Q: What is the starting design, and how does it sit on its target?

A: It is a 65-residue minibinder against a macro domain-containing protein, or possibly one domain of it. Every structure and binding outcome here comes from computation rather than experiment.

Target: MIRAIVGDLTKVEGVEYICNAANGIGPMGGGVAAAIRRAGGRVIEEEAIRICQAQDPQPGDLYVTGAGTLPFRGVIHLVTMKQPAGQTSYAIVRQCLERLITYCREHGIKHVALPALGTGVGGLDKGKVAKLFREVLEPVMDVEFVVVDIDESFIQQV

Starting binder: MRSFFERDRRWAEYFLLAFDAFRRRYPGDRRARRELRAFQRRFERSDDLEELFYAFEDFIDRFEQ

Folding the sequences together gives this model.
């Protein structure tokens, strides 16, 4: 199940986890990652760096941190590129979404929020990413995916 | 002091990785080259490489949109 809201991902209610549009090295310096770091605290970024150094996640992978001061069970970092300004693709975004579904099912997560993936720095077309979100997430009946982004033009296409 | 220098080296690495990735993404872009030269000069002079990295990430975000 999927629904979409224009807004601040860090302030969404009724979800257990929020997702980050992450790189594979950990720093949360730009975009939604920076918003999460600023709202939840640097402890989130410190943990992300530690995990990336230990696990070396690749584009398409995910990893999980705590949420710092934010009222969530944690942050699911969806790795869309290895380093900032790196490359991404629709295939990488699809893999991130598939890994997210598997993670939610394995951990009994019923409500999760996520931002746009790959449409900013990644350069992917908003309409195509929105369609990909619907195709992959809408058929999943046991998890509610709440798409939350400040980009109204993206959200209108979900 | 030594811990401080090691932390700065890590942030320098993050900046250089982001710098190289962005440069490769926009080969021949004159605006990108001008901004990269400015950030390179800051890198050479900066005492706060964490701040430099965050500033560079903010620039990347704005350059794209």
């Amino acid at each position: 199940m999927i629904r979409a809201i224009v807004g601040d991902l860090t302030k969404v209610e009724g979800v257990e986890y929020i997702c980050n549009a992450a790189n594979g090295i950990g720093p949360m310096g730009g975009g939604v990652a920076a918003a999460i770091r600023r709202a939840g605290g640097r402890v989130i970024e410190e943990e992300a760096i530690r995990i990336c150094q230990a696990q070396d996640p690749q584009p398409g992978d995910l990893y999980v941190t705590g949420a710092g001061t934010l009222p969530f069970r944690g942050v699911i970092h969806l790795v869309t590129m290895k380093q900032p300004a790196g490359q991404t693709s629709y295939a990488i975004v699809r893999q991130c979404l598939e890994r997210l579904i598997t993670y939610c099912r394995e951990h009994g997560i019923k409500h999760v929020a996520l931002p746009a993936l790959g449409t900013g720095v990644g350069g992917l077309d908003k309409g195509k990413v929105a369609k990909l979100f619907r195709e992959v997430l809408e058929p999943v009946m046991d998890v509610e995916f709440v798409v939350v982004d400040i980009d109204e033009s993206f959200i209108q296409q979900v | 002091m030594r811990s401080f220098f090691e932390r700065d080296r890590r942030w320098a690495e993050y900046f250089l990785l982001a710098f190289d990735a962005f440069r490769r993404r926009y080969p021949g872009d004159r605006r990108a080259r001008r901004e990269l030269r400015a950030f390179q000069r800051r890198f050479e002079r900066s005492d706060d490489l964490e701040e430099l990295f965050y500033a560079f990430e903010d620039f990347i975000d704005r350059f794209e949109q």

From the binder's first helix, Trp11 and Tyr14 lie against the target's Pro27 and Ile49, while Ala21 and Arg25 reach its loop around Ala85. The third helix runs along target residues Gly29 to Gly31, with the binder's Glu50 and Tyr54 meeting a charged helical patch.

Q: What does Tyr14Ser do to the binder?

A: The mutant ranks far lower than its parent, the best design so far. Tyr14 covers the target's Ile25, Pro27 and Ile49, whereas the serine version has no reliable pose. Serine is probably too small and polar for that hydrophobic patch.

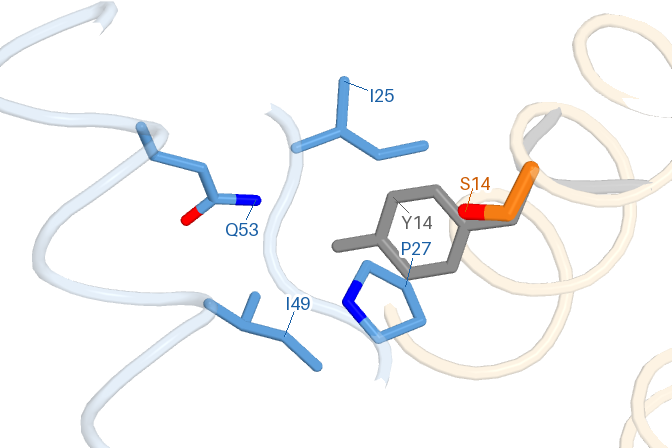
Tyr14Ser is overlaid on the parent's pose near target Ile25, Pro27, Ile49 and Gln53, with the old side chain gray, the new one orange and the target blue. Only one of the repeated predictions is pictured each time, with dashes for its possible hydrogen bonds; the text goes by what most predictions agree on, which may be fewer bonds.

Q: And Glu50Asp?

A: Computed binding drops sharply. Glu50 forms a salt bridge with the target's Arg42, and with aspartate the complex becomes uncertain. The charge is the same, so the shorter reach may be the problem.

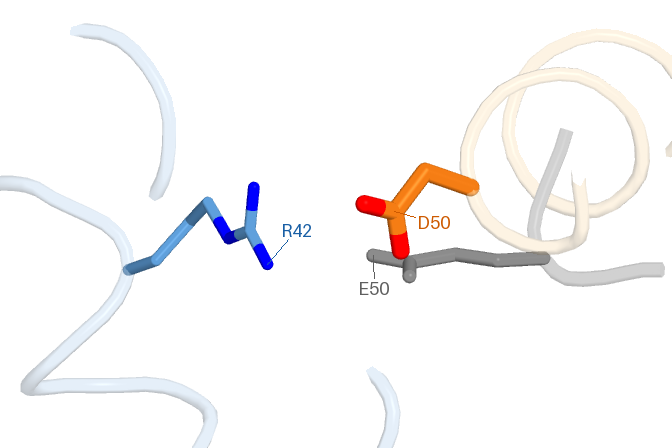
Glu50Asp is overlaid on the parent's pose beside target Arg42.

Q: What about Trp11Gly with Glu64Ala?

A: The pair is predicted to bind much worse, with no dependable placement. Trp11 rests on the target's Pro27 and Ile49, while Glu64 only grazes its Gly120 and Val121. Losing the large ring seems the likelier cause, though this mutant cannot separate the two.

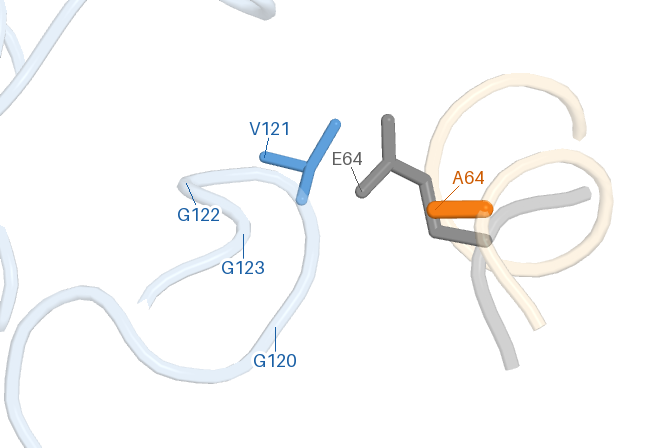
Glu64Ala is shown with target Gly120, Val121, Gly122 and Gly123.

Q: How does Glu50Phe fare?

A: It ranks far lower and finds no convincing pose. Phenylalanine removes the like-charge pairing with the target's Glu45, but it cannot form the salt bridge to Arg42, which appears to matter more.

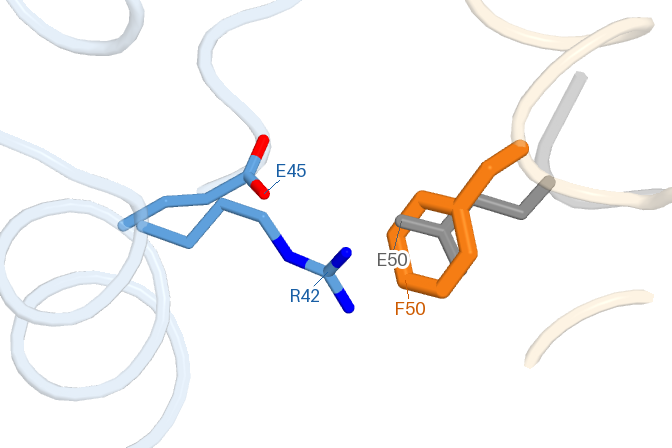
Glu50Phe is overlaid on the parent's pose near target Arg42 and Glu45.

Q: What happens with Ala18Gly and Tyr54Asn?

A: Together they are expected to hurt badly, and the pose is unresolved. Ala18 lightly brushes the target's Pro84 and Ala85. Tyr54 lies against its Gly29, Arg37 and Glu45, hydrogen bonding to the glutamate. Asparagine may be too short for that, and glycine may loosen the helix, so either could contribute.

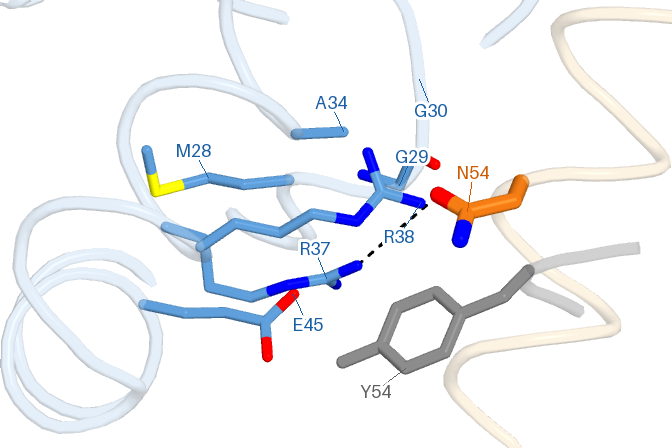
Tyr54Asn is shown among target Met28, Gly29, Gly30, Ala34, Arg37, Arg38 and Glu45.

Q: And Ala21Asn?

A: Computed binding rises greatly, and this becomes the parent. Alanine only touches the target's Ala85. Asparagine keeps that contact and adds hydrogen bonds to Gln83 and the Pro84 backbone, suggesting that its amide suits this loop's polar groups. The binder's Arg25 also trades a backbone bond to target Val121 for one to Ala85, and its Phe53 gains contact with target Gly29.

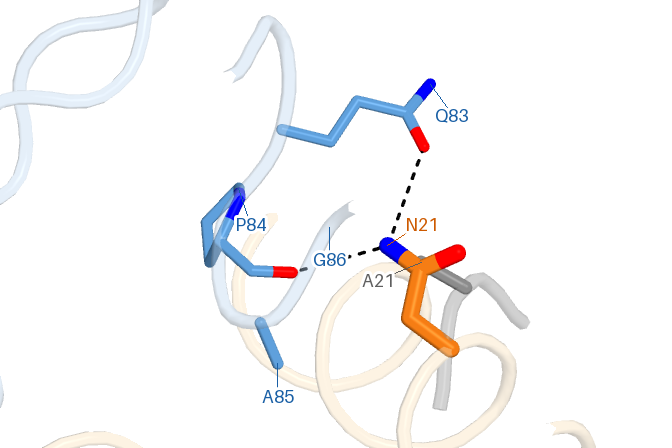
Ala21Asn is shown beside target Gln83, Pro84, Ala85 and Gly86.

Q: What does Phe56Leu do?

A: It is predicted to bind far worse, with no trustworthy pose. Phe56 has no stable contact with the target, so contacts do not explain this. Its ring may support the binder's own fold.

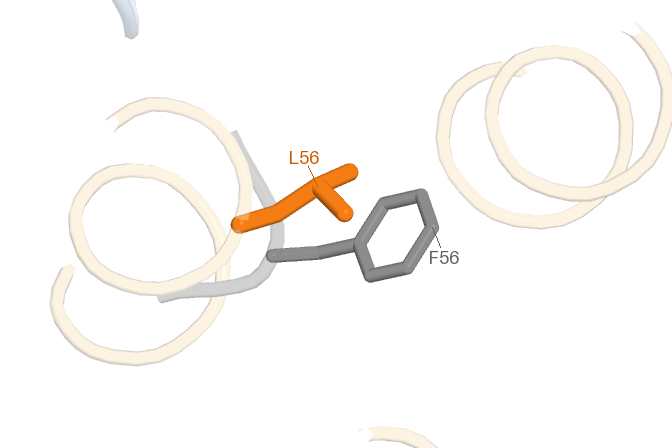
Phe56Leu is shown with no target residue close enough to draw.

Q: What about Arg2Phe with Glu57Met?

A: The mutant ranks higher, and both changes carry forward. Neither residue at position 2 steadily touches the target. Glu57 meets only the target's Gly29, while methionine also reaches Gly30 and Pro84. A flexible nonpolar chain plausibly suits that uncharged surface, but the gain belongs to the pair.

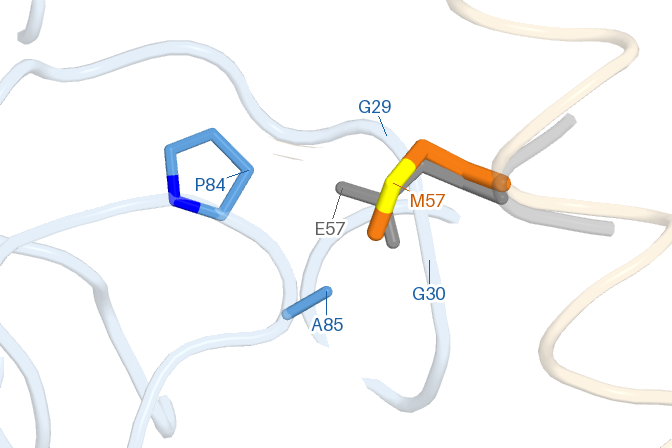
Glu57Met is shown against target Gly29, Gly30, Pro84 and Ala85.

Q: How does Tyr54Arg compare?

A: Computed binding falls steeply. Tyrosine's packing and its hydrogen bond to target Glu45 give way to an uncertain pose. Arginine could pair with that glutamate, but it lacks the aromatic ring and brings positive charge near the target's Arg37, either of which might count against it.

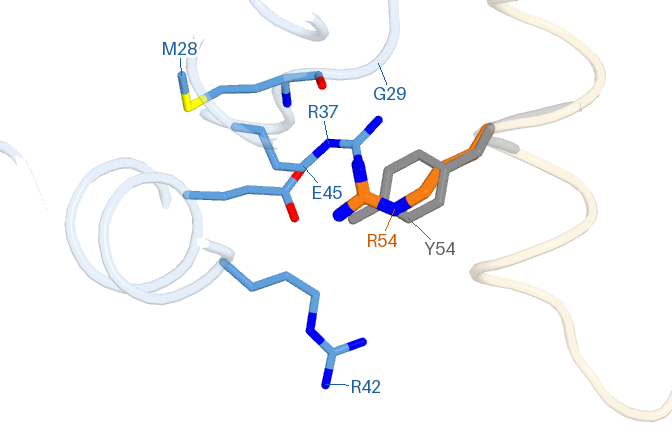
Tyr54Arg is overlaid on the parent's pose near target Met28, Gly29, Arg37, Arg42 and Glu45.

Q: And Tyr14Lys?

A: This change is expected to hurt greatly, and no clear pose emerges. Lysine is long, but a charged, flexible chain is presumably a poor substitute for a ring on the target's Ile25, Pro27 and Ile49.

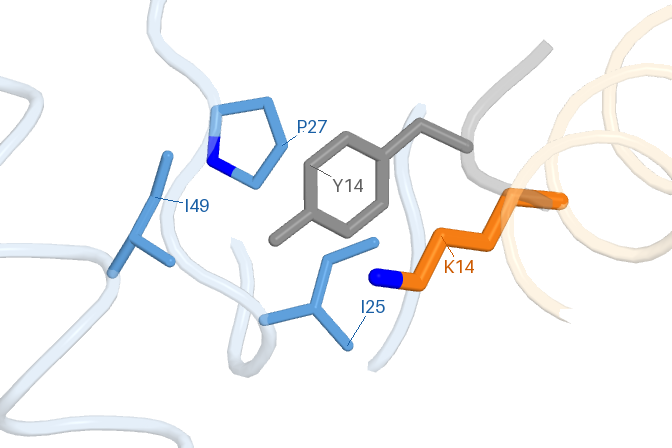
Tyr14Lys is shown beside target Ile25, Pro27 and Ile49.

Q: What comes of Leu17Ile?

A: It ranks about level, so the parent stays. Leucine touches the target's Gln83, and isoleucine adds Pro84. The binder's Arg10 also meets target Ile49, while its Arg7 comes near the like-charged target Arg42. Either hydrophobic shape seems acceptable.

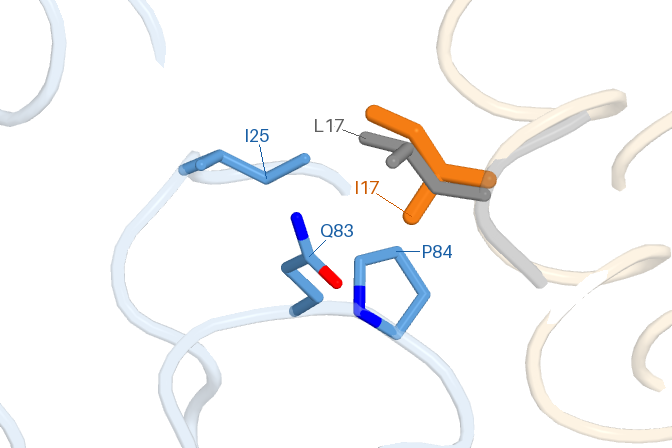
Leu17Ile is shown with target Ile25, Gln83 and Pro84.

Q: And Arg25Asn?

A: Computed binding hardly moves, and the change is not kept. Arginine hydrogen bonds to the target backbone at Ala85 and Gly86, and asparagine only at Ala85. The second bond and the charge appear dispensable.

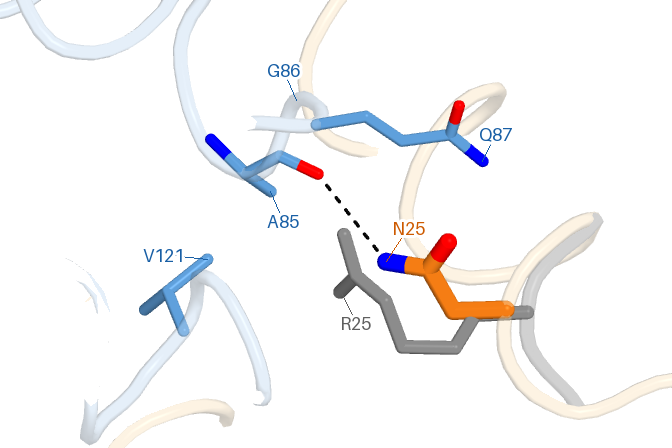
Arg25Asn is shown near target Ala85, Gly86, Gln87 and Val121.

Q: What does Glu64Ala do alone?

A: It is predicted to bind about as well as the parent, which stays. Both residues merely skim the target's Gly120 and Val121, and new contacts from the binder's Arg10 and Ile60 bring no clear benefit. This points to Trp11Gly as the cause of the earlier paired loss, although the parent now differs.

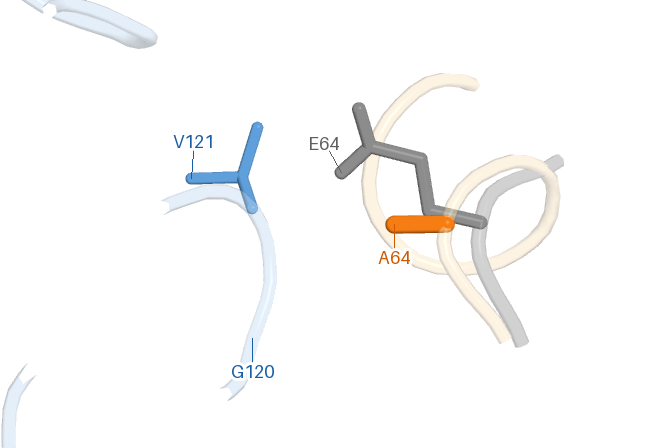
Glu64Ala is shown beside target Gly120 and Val121.

Q: What about Tyr14Met with Glu50Arg?

A: The mutant ranks far lower. Methionine holds the target's Ile25 and Pro27 but loses Ile49. Arginine lies against the target's Arg42, replacing a salt bridge with like charges, and the binder's Met57 slips off target Pro84. Both changes plausibly contribute.

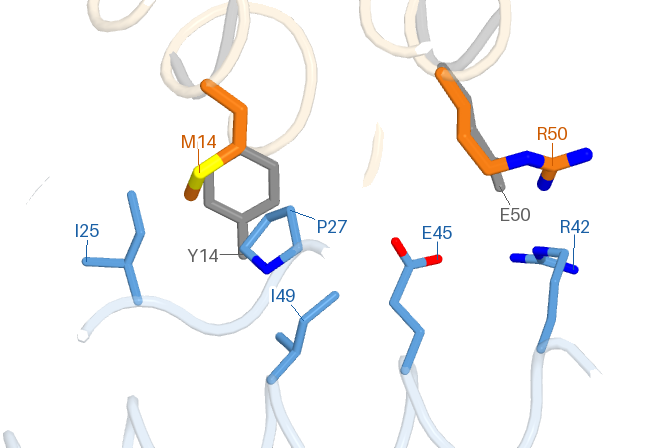
Tyr14Met and Glu50Arg are shown with target Ile25, Pro27, Arg42, Glu45 and Ile49.

Q: How does Met57Asp fare?

A: Computed binding goes down a long way. Aspartate hydrogen bonds to the target's Gly29 and Gly30 backbone but gives up methionine's contact with Pro84. The binder's Ile60 gains target Val121, while its Asp61 loses its hold on target Gly30 and Gly31. The new bonds probably cannot repay the lost packing and the cost of burying a charge.

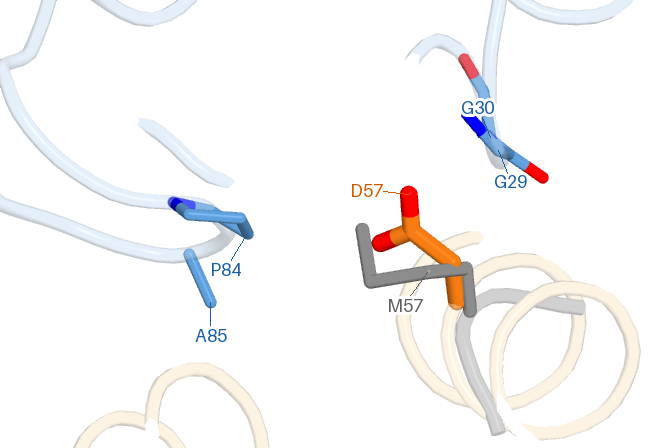
Met57Asp is shown against target Gly29, Gly30, Pro84 and Ala85.

Q: And Tyr14Phe with Phe19Lys?

A: The pair is predicted to bind worse. Phenylalanine keeps tyrosine's contacts with target Ile25, Pro27 and Ile49, and position 19 has no lasting target contact either way. The binder's Asp61 loses its packing on target Gly30, while its Arg10 and Arg25 gain target Gln53 and Val121, respectively. Contacts leave the cause unclear: it could be the missing hydroxyl or an effect of lysine on the fold.

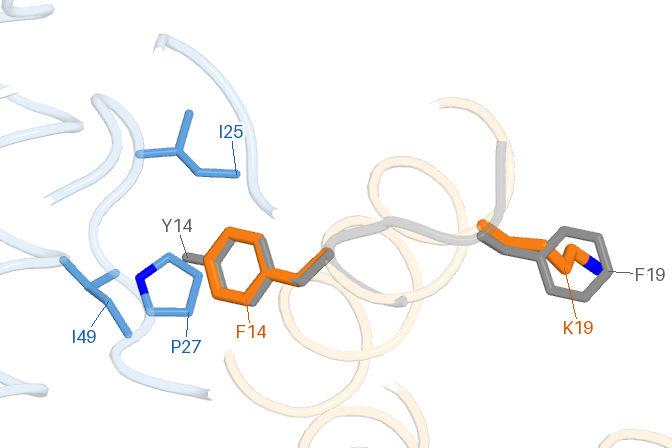
Tyr14Phe and Phe19Lys are shown with target Ile25, Pro27 and Ile49.

Q: Which design is best overall?

A: The one carrying Arg2Phe, Ala21Asn and Glu57Met. It ranks far higher than the start, and its interface is predicted with confidence.

Final binder: MFSFFERDRRWAEYFLLAFDNFRRRYPGDRRARRELRAFQRRFERSDDLEELFYAFMDFIDRFEQ

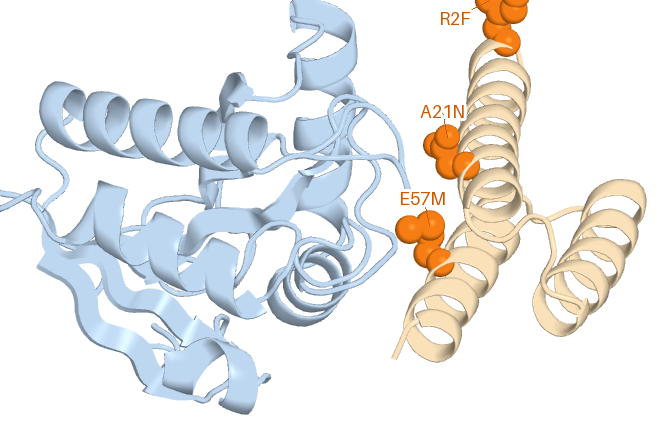
The final complex shows the target in pale blue and the binder in pale orange, with side chains changed from the start as orange spheres.

Q: What does this target want from a binder?

A: The predictions favor large aromatics over the target's Ile25, Pro27 and Ile49 patch, with tyrosine at binder position 14 and probably tryptophan at 11. At the charged patch, they favor Glu50 reaching the target's Arg42 and Tyr54 bonding to its Glu45. The target's Gln83 to Ala85 loop suits a hydrogen-bonding asparagine at 21, and its Gly29, Gly30 and Pro84 appear to suit a nonpolar methionine at 57. The binder's Phe53 and Asp61 also hold that region, though neither is varied here.

Binder positions 17, 25 and 64 tolerate the changes tried. The predictions argue against small or charged residues at 14, shortening or losing the acid at 50, arginine at 54, aspartate at 57, and leucine in place of Phe56, even though that ring makes no steady contact with the target.